Substitutions in an antibody Fv against a winged helix DNA-binding domain-containing protein

The target, from Actinomycetes: MSELDPVIHPINRLRICATLNAAGATQGEVHREMKFATLRDHVGVSDATLSKQLSHLESAGYVHRNREYGLSRDRDVVWVQLTQKGKAAYDGHVAALREIAGQ

The starting Fv (H: marks heavy-chain residues and L: light-chain residues, numbered sequentially along each chain; target residues have no prefix): VH: EVQLVESGGGLVQPGGSLRLSCATSGYTNDYDLIHWVRQAPGKGLEWVASIYRKGAGTNYNQRFKGRFTISLDKSKRTAYLQMNSLRAEDTAVYYCASDDDYTLSYWGQGTLVTVSS VL: DIQMTQSPSSLSASVGDRVTITCRASQSNSFFIVTFLHWYQQKPGKAPKVLISYASKLRSGVPSRFSGSGSGTDFTLTISSLQPEDFATYYCQHLFQFTITFGQGTKVEIK

The two are predicted to dock like this:
């Protein structure tokens, strides 16, 4: 029986996981990542809010952040992806939500 | 100034094979996907396959799985589309395109493949 | 897999007209509204050019007469005042994970 994941259930963390999953920003055969700024804009939150929510997800082992330095005057780029554990937890959370909704 | 240049198109008989090349330049990182998208004469765009430039990982439109193979030579910065068991309906302009932030932002000019007896 | 259906398949309009093109997904992966839908313009003999990302984000260098809207399964591209250079075919494109699907296209002809 699937149960809700309390780390993923808060709406901003749910939106973060849903966005990363839809983008394929996951650890699999293709390792794809999403830029922090792109994720922020898509979820519709501030830098501070996104960073705090990602810290919660990272502490649970659900996301991974990686910083890459630019080659010149460009600022560093922070990349975000769901871990394998995070992907599994997200899929389980969605399954629990579907059961609640009668789907 | 990301640039993509396709080559290898031409006339081929049904049942034949052809390999297309997509030479790329102007990238500052290795995270982009390279896509093949085709367009039959007078028809719309159809996604064929994708490959991750930095590492392994391929994705195919199921219509082409088993007949078409996408690959990458990182040292030449060139993606390939190997097309086998070609049919008349495979006649199309074949574009390669580079994924930039989940959008196909850069496109080559295409290479024509004609499958005719 | 999700199918993308554009409407209309073609249209004729005069310079200055407001033009609306729609794109509909056959289903939503829609327990959550997360949309990776993009719009492209293609002129005869040329490669496609991206106009709009993420349903509504206008790409740099694209005229402000172009706009996009929609979410879930229904999306719209609008040209507020059609210009002669807008004669082209327009495509929507959906992405979910690694699967890319194009609409069948909408040909816009200038009267």
């Amino acid at each position: 029986m699937s149960e809700l994941d309390p780390v993923i259930h808060p709406i901003n963390r749910l939106r973060i996981c849903a966005t990363l999953n839809a983008a394929g920003a996951t650890q699999g055969e293709v390792h794809r990542e999403m830029k922090f700024a792109t994720l922020r804009d898509h979820v519709g939150v501030s830098d501070a809010t996104l960073s705090k929510q990602l810290s919660h997800l990272e502490s649970a082992g659900y996301v991974h952040r990686n910083r890459e330095y630019g080659l010149s005057r460009d600022r560093d780029v922070v990349w975000v992806q769901l871990t394998q554990k995070g992907k599994a937890a997200y899929d389980g959370h969605v399954a629990a939500l579907r059961e609640i909704a009668g789907q | 100034e990301v640039q993509l240049v396709e080559s290898g198109g031409g006339l081929v008989q049904p049942g034949g094979s052809l390999r297309l090349s997509c030479a790329t330049s102007g990238y500052t990182n290795d995270y982009d996907l390279i896509h093949w998208v085709r367009q039959a004469p007078g028809k719309g765009l159809e996604w064929v396959a994708s490959i991750y430039r930095k590492g392994a990982g391929t994705n195919y439109n199921q219509r082409f799985k088993g007949r078409f193979t996408i690959s990458l030579d990182k040292s030449k910065r060139t993606a390939y589309l190997q097309m086998n068991s070609l049919r008349a309906e495979d006649t199309a302009v074949y574009y390669c395109a580079s994924d930039d932030d989940y959008t196909l932002s850069y496109w080559g000019q295409g290479t024509l493949v004609t499958v005719s007896s | 897999d999700i199918q993308m259906t554009q409407s209309p398949s073609s249209l004729s309009a005069s310079v200055g007209d407001r033009v609306t093109i729609t794109c509909r997904a056959s289903q939503s992966n829609s327990f959550f509204i997360v949309t990776f839908l993009h719009w492209y313009q293609q002129k005869p003999g040329k490669a496609p050019k991206v106009l709009i990302s993420y349903a509504s984000k206008l790409r740099s260098g694209v005229p402000s007469r172009f706009s996009g809207s929609g979410s879930g399964t229904d999306f719209t591209l609008t040209i507020s005042s059609l210009q002669p250079e807008d004669f082209a075919t327009y495509y929507c494109q959906h992405l979910f994970q690694f699967t890319i699907t194009f609409g069948q296209g909408t040909k816009v002809e200038i009267k």

All structures and outcomes here are model predictions, untested by experiment.

1. The first round applies H:L33M/L:F31I/L:F32T to the starting design, and predicted affinity is about the same. Methionine at H:33 rests against R32 as leucine did. Isoleucine at L:31 keeps the contacts with helical residues L97 and R98 and adds V94. The small, polar threonine at L:32 gives up the phenylalanine's hydrophobic contacts with L14, A18 and L97, only grazing Y90, so that ring appears dispensable in this combination. The starting design remains the parent sequence.

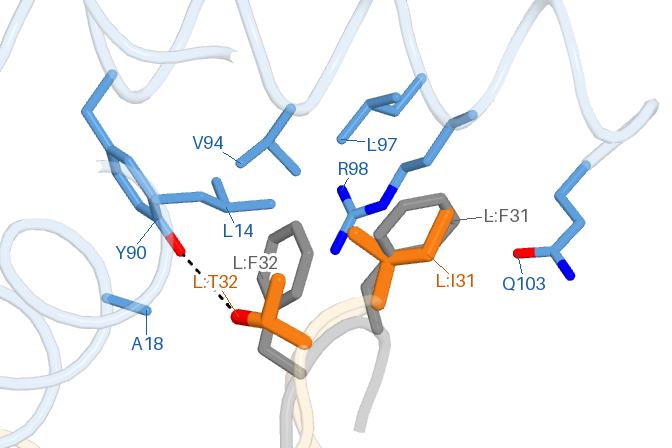
L:F31I and L:F32T near L14, A18, Y90, V94, L97 and R98, with old side chains gray, new ones orange and target residues blue. In every panel, a dashed line is a polar contact in that particular model; a bond that most other predictions lack is treated as absent in the text.

2. H:Y52F/H:G57A/L:Y54I ranks level with the parent sequence and is not kept. Without its hydroxyl, H:52 loses a hydrogen bond to the H31 backbone, but the ring now lies along V30, H31 and R32. The new methyl at H:57 meets V30. Isoleucine at L:54 settles against H42, which tyrosine only brushed, while L:V34 loses A18. These small gains and losses may cancel.

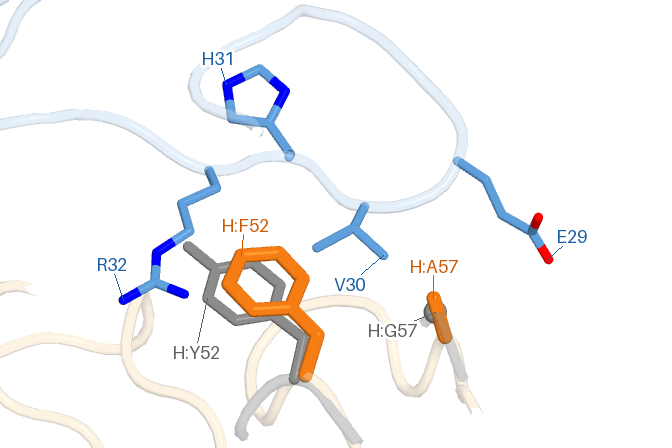
H:Y52F and H:G57A beside target residues E29, V30, H31 and R32.

3. H:A56D/L:S30D is predicted to boost binding and gives a new parent sequence. The contacts explain little: H:56 stays clear of the target, L:D30 just reaches R98, and H:Y52 loses its hydrogen bond to the H31 backbone. Attraction between the new carboxylate and R98 is plausible, but neither aspartate can be credited alone.

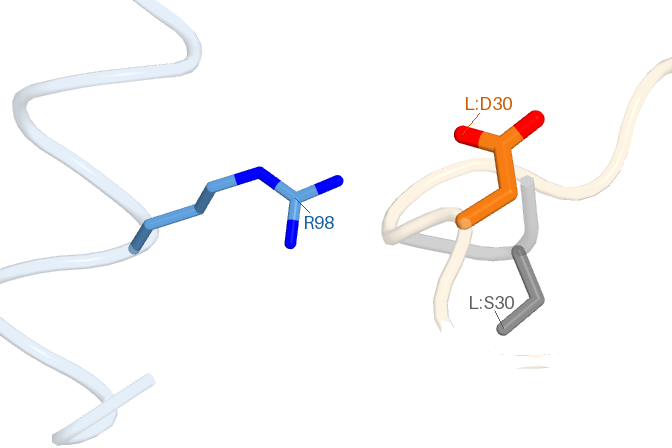
L:S30D and target residue R98.

4. With H:D99E/H:D101F/L:F36K/L:Q97H, the design is far less likely to bind, by the model, and is discarded. It cannot be placed reliably, so only the former contacts are known. H:D99 formed a salt bridge with R32, H:D101 hydrogen-bonded to T38, and L:Q97 hydrogen-bonded to N21 and the A22 backbone. L:F36 covered A22, A23, M34 and H42, a largely nonpolar patch where a lysine's charge would probably be costly. Any of these substitutions could contribute.

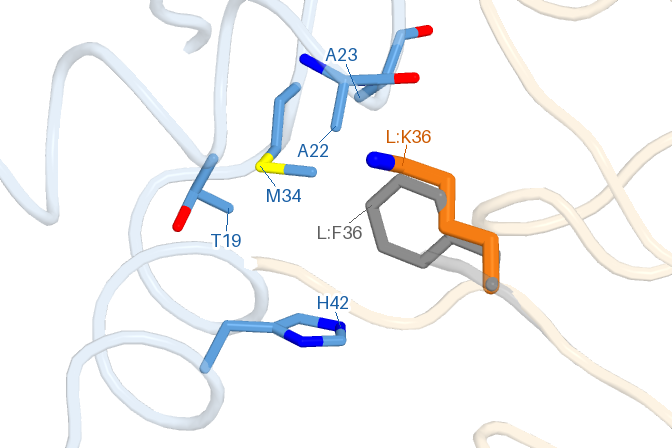
L:F36K, laid onto the earlier design's pose, with T19, A22, A23, M34 and H42.

5. H:D32S/H:G55N/H:Y102R ranks better and is carried forward. Arginine at H:102 preserves the tyrosine's contacts with A23, R32 and M34 and its hydrogen bond to the E33 backbone, and adds one to the A23 backbone, despite lying near the like-charged R32. H:N55 bonds to the H31 backbone, while H:32 remains out of contact. Elsewhere, H:N29 bonds to E68 and H:D101 to the K35 backbone. The added hydrogen bonds may together account for the gain.

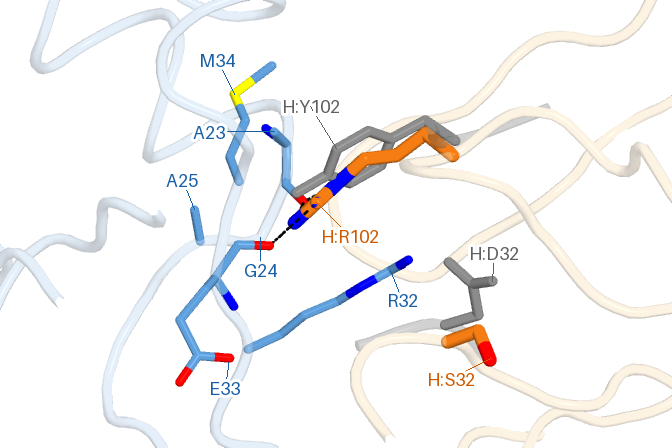
H:Y102R and H:D32S with A23, G24, A25, R32, E33 and M34.

6. Predicted affinity is lower for H:Y52V/H:R102P/L:F96W, so the parent sequence stands. Proline has no hydrogen-bond donor and restricts the CDR-H3 backbone; at H:102 it loses the bonds to A23 and E33 and scarcely reaches R32. Valine at H:52 gives up the tyrosine's contacts with H31 and R32 and its bond to E33. Tryptophan at L:96 meets A22 just as phenylalanine did. CDR-H1 also rearranges, with H:Y31 losing E33 and N66, so the cost may be shared.

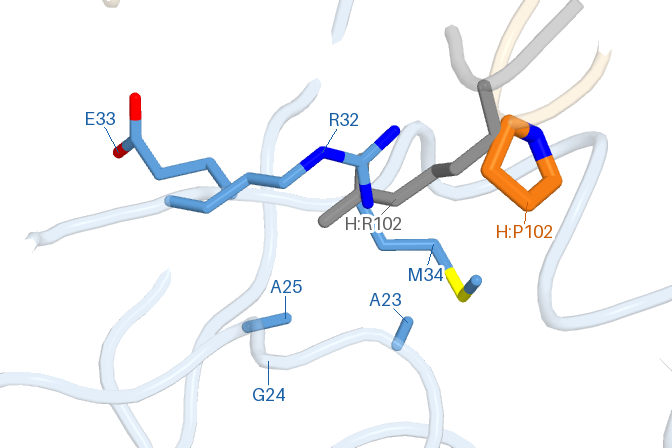
H:R102P beside A23, G24, A25, R32, E33 and M34.

7. H:L33A/H:Y52V/L:F36I/L:F98N is more likely to bind, by the model, and becomes the parent sequence. Every side chain shrinks. H:A33 and L:N98 retain only glancing contacts around R32, H:V52 leans on R32, and L:I36 keeps A22 and A23 while releasing T19, M34 and H42. Meanwhile, the H:Y31 backbone bonds to R32, H:D101 reaches M34 and L:I33 meets A18. Less bulk may let the loops seat differently. H:Y52V, also present in round 6, is evidently compatible with a gain.

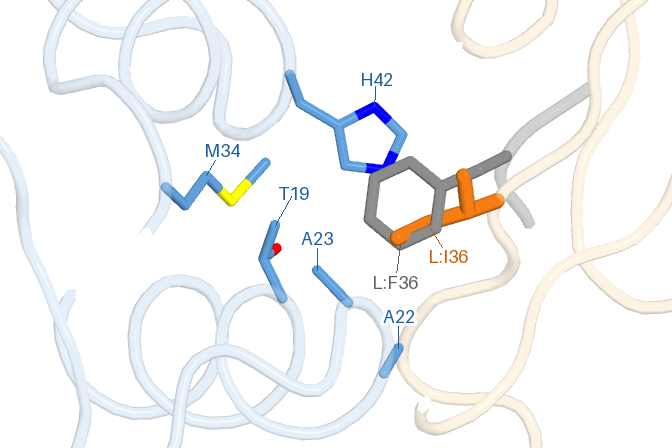
L:F36I with T19, A22, A23, M34 and H42.

8. H:R102Y/H:S105V/L:I33D leaves predicted binding essentially unchanged and is set aside. The restored tyrosine bonds to the E33 backbone and lies against A23, R32, E33 and M34, though the A23 hydrogen bond goes. H:105 touches the target in neither form. Aspartate at L:33 abandons the nonpolar L14 and A18, while neighboring L:F32 picks up L14, Y90 and L97, perhaps compensating. H:102 thus seems to need no positive charge.

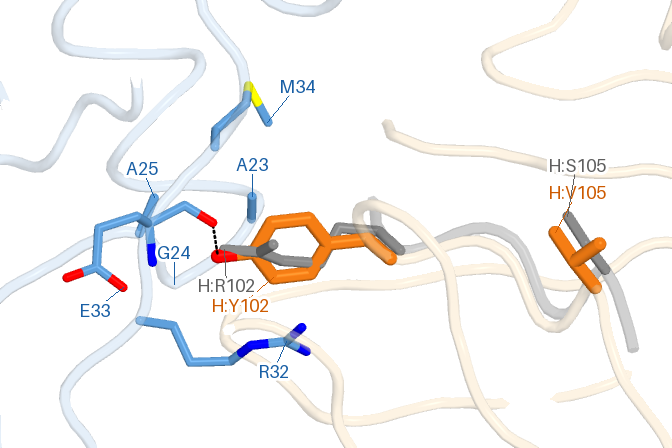
H:R102Y and H:S105V with A23, G24, A25, R32, E33 and M34.

9. H:N55S/H:D99Q is predicted to diminish binding and is dropped. The shorter serine loses the hydrogen bond to the H31 backbone, and neutral glutamine loses the salt bridge to R32. H:Y31 and H:V52 also let go of R32, and H:K54 loses its salt bridge with E33. A new bond from H:N59 to R32 apparently cannot make up for this loosening, though the two substitutions' effects are not separable.

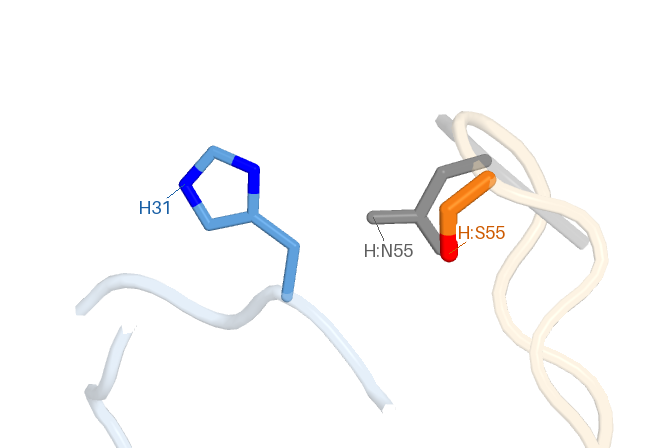
H:N55S and target residue H31.

10. H:D56G/H:R102P/L:F96W ranks worse and is not adopted. H:56 is away from the target before and after, and L:W96 again meets A22. Proline keeps contact with A23 but forfeits both backbone hydrogen bonds, and H:Y31 loses R32, E33 and N66 as H:Y27 moves against L71 and R75. This resembles round 6 and casts suspicion on proline, although tryptophan is present both times.

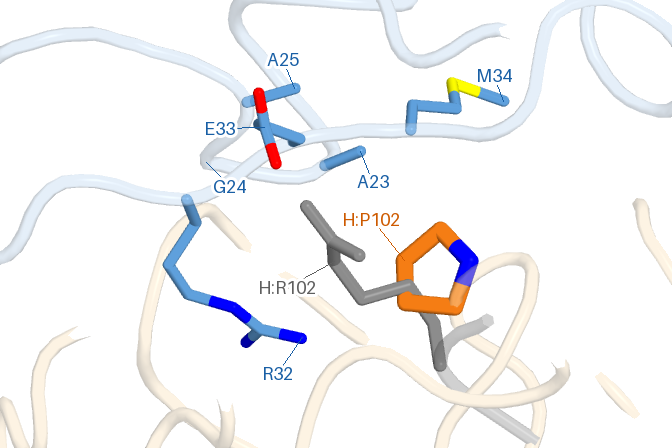
H:R102P among A23, G24, A25, R32, E33 and M34.

11. For H:Y31L/H:N59G/L:Y54L/L:K57G, predicted affinity is lower, and the parent sequence is retained. Leucine at H:31 keeps the backbone bond to R32 and the contact with W79, but loses E33 and, lacking a hydroxyl, the bond to N66. Leucine at L:54 holds H42 but not M34 or T38. The glycines remove a salt bridge from L:K57 to D41 and a faint contact from H:N59 to V30. These losses probably add up.

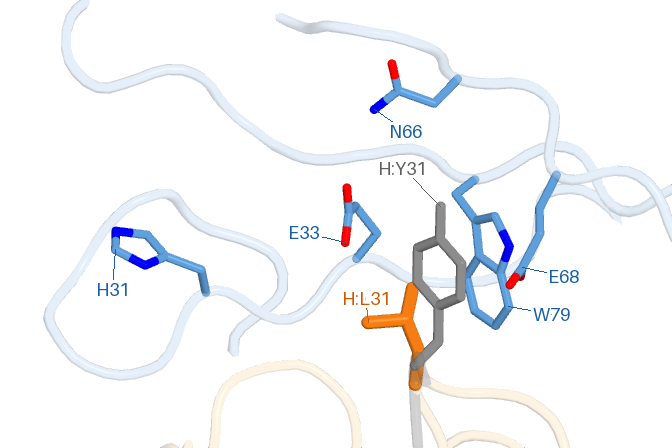
H:Y31L near H31, E33, N66, E68 and W79.

12. H:R102P/L:F31I/L:L95Y is less likely to bind, by the model, and is rejected. Tyrosine at L:95 gains hydrogen bonds to R32 and the A23 backbone where leucine hardly touched the target, and L:I31 trades Q103 for L97 while keeping R98. However, proline again loses the arginine's backbone bonds, H:Y31 leaves N66 and W79, and H:K54 parts from E33. With no L:F96W this time, proline is the likeliest common cause.

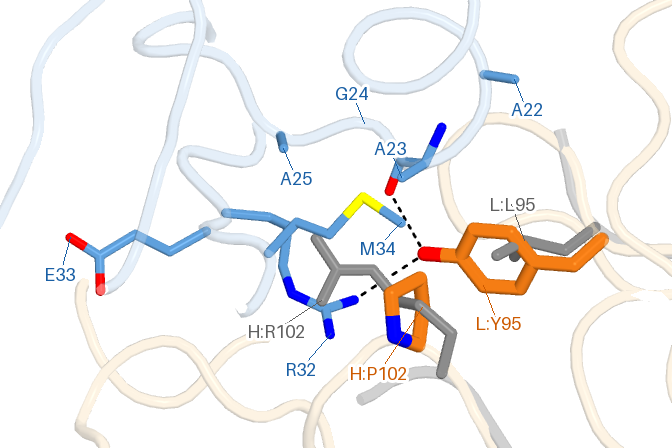
H:R102P and L:L95Y with A22, A23, G24, A25, R32, E33 and M34.

13. L:N29Q/L:F31S makes no appreciable difference to predicted affinity, so the parent sequence stays. L:29 bonds to R98 through its backbone, which glutamine supplies equally well. Serine at L:31 loses the ring's contacts with R98 and Q103, suggesting that these contacts near the end of the target chain contribute little.

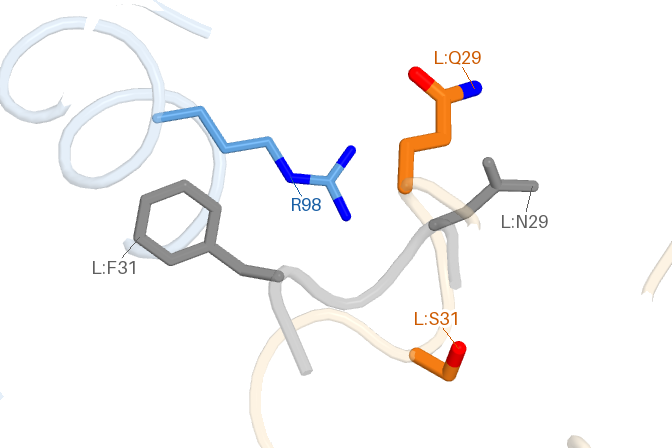
L:F31S and L:N29Q beside R98, with the old binder laid onto the new pose.

14. H:N29S/L:N29L ranks about the same and is not carried forward. Serine at H:29 hydrogen-bonds to E68, which asparagine only skimmed, and H:Y27 joins it there, while H:Y31 loses its bond to N66. L:L29 and L:F31 both leave R98, but L:D30 forms a salt bridge with it. These outer contacts look interchangeable.

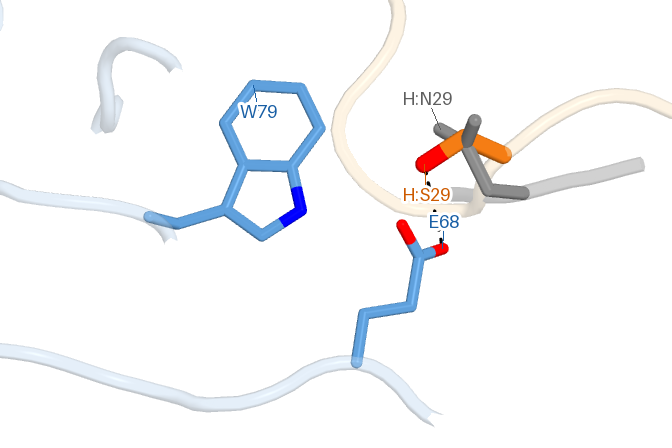
H:N29S with target residues E68 and W79.

15. The substitutions H:S32T/H:G57V/H:D101N/L:D30M are predicted to diminish binding and are discarded. Asparagine at H:101 keeps the hydrogen bonds to T38 and the K35 backbone, but loses M34 and the negative charge near K35. Methionine at L:30 loses the aspartate's contact and hydrogen bond with Y90. H:T32 and H:V57 make only marginal contacts, while H:Y31 slips from N66 and W79 and H:K54 from E33. Removing the carboxylates may matter, but so may the added bulk.

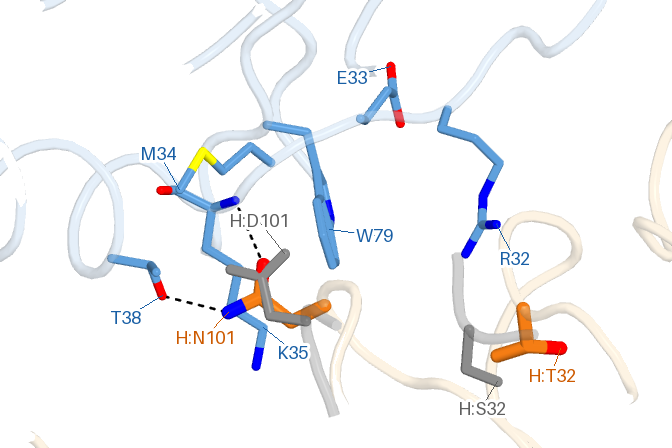
H:D101N and H:S32T with R32, E33, M34, K35, T38 and W79.

16. H:N29R/H:Y31L/L:I36M ranks worse, leaving the parent sequence in place. Arginine at H:29 gains a salt bridge with E68, and methionine at L:36 adds H42 to A22 and A23. Leucine at H:31, however, disengages from R32, E33, N66 and W79, and L:I33 loses A18. Together with round 11, this suggests that leucine is a poor stand-in for the tyrosine's ring and hydroxyl.

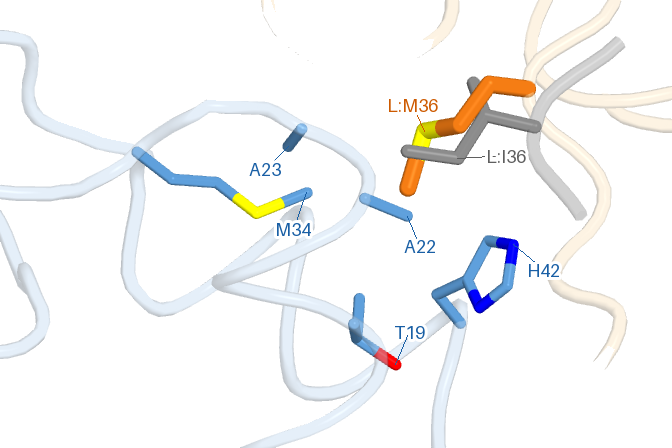
L:I36M beside T19, A22, A23, M34 and H42.

17. Predicted affinity is far lower for H:Y31V/H:D99H/H:D100G, which is not kept. The model finds no dependable placement for it. The substitutions remove the tyrosine that spanned E33, N66 and W79, along with the aspartates that paired with R32 and K35, and glycine may also loosen CDR-H3. Losing these neighboring anchors together plausibly explains the large drop.

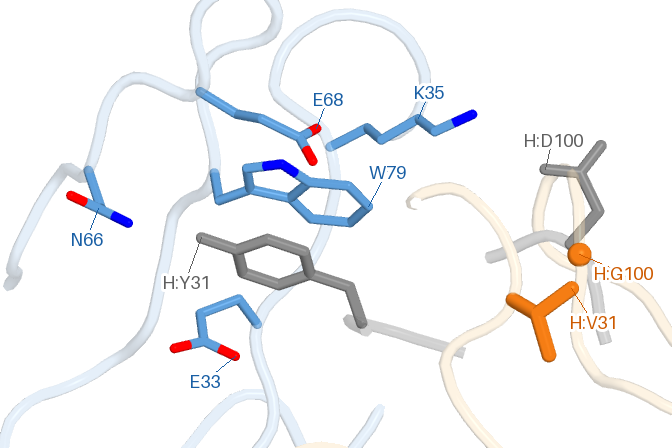
H:Y31V and H:D100G, laid onto the earlier design's pose, with E33, K35, N66, E68 and W79.

The best design is the one from round 7. It has a confidently modelled interface and ranks far better than the start, carrying H:D32S/H:L33A/H:Y52V/H:G55N/H:A56D/H:Y102R and L:S30D/L:F36I/L:F98N.

Its sequence: VH: EVQLVESGGGLVQPGGSLRLSCATSGYTNDYSAIHWVRQAPGKGLEWVASIVRKNDGTNYNQRFKGRFTISLDKSKRTAYLQMNSLRAEDTAVYYCASDDDRTLSYWGQGTLVTVSS VL: DIQMTQSPSSLSASVGDRVTITCRASQSNDFFIVTILHWYQQKPGKAPKVLISYASKLRSGVPSRFSGSGSGTDFTLTISSLQPEDFATYYCQHLFQNTITFGQGTKVEIK

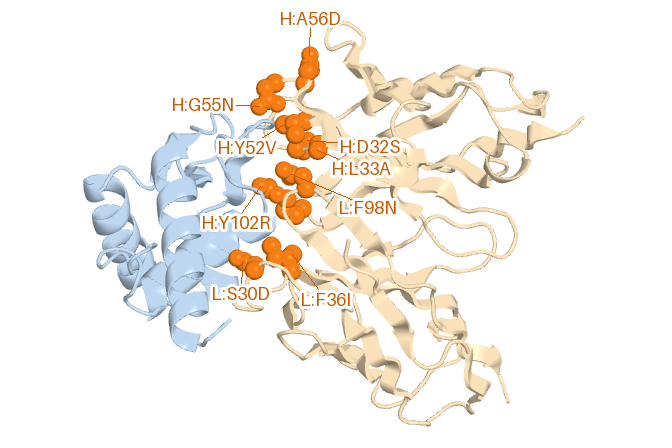
The whole final complex, with the target pale blue, the binder pale orange and side chains that differ from the start as orange spheres.

The predictions favor a binder that grips the target's strand from R32 to K35 with charges and hydrogen bonds, though no position was tested alone. They favor aspartates at H:99 and H:100, facing R32 and K35, and at H:101, bonding to T38 and the K35 backbone. Tyrosine is preferred at H:31, against E33, N66 and W79. H:102 suits a long side chain that can donate a hydrogen bond, either arginine or tyrosine. H:K54 and H:N55 support this region through E33 and the H31 backbone.

On the helical side, the predictions favor moderate nonpolar side chains, such as L:V34 and L:I36, over A18, T19, A22 and A23. These are flanked by L:Q97 at N21, L:Y54 at M34, T38 and H42, L:K57 at D41, and L:D30 at Y90. Large rings appear unnecessary at H:52, L:31, L:32 and L:98.

The substitutions to avoid are those that recur in designs with lower predicted affinity: proline at H:102, an aliphatic residue at H:31, and replacements for H:D99 or H:D101. Lysine at L:36 and tryptophan at L:96 are also suspect, on weaker evidence.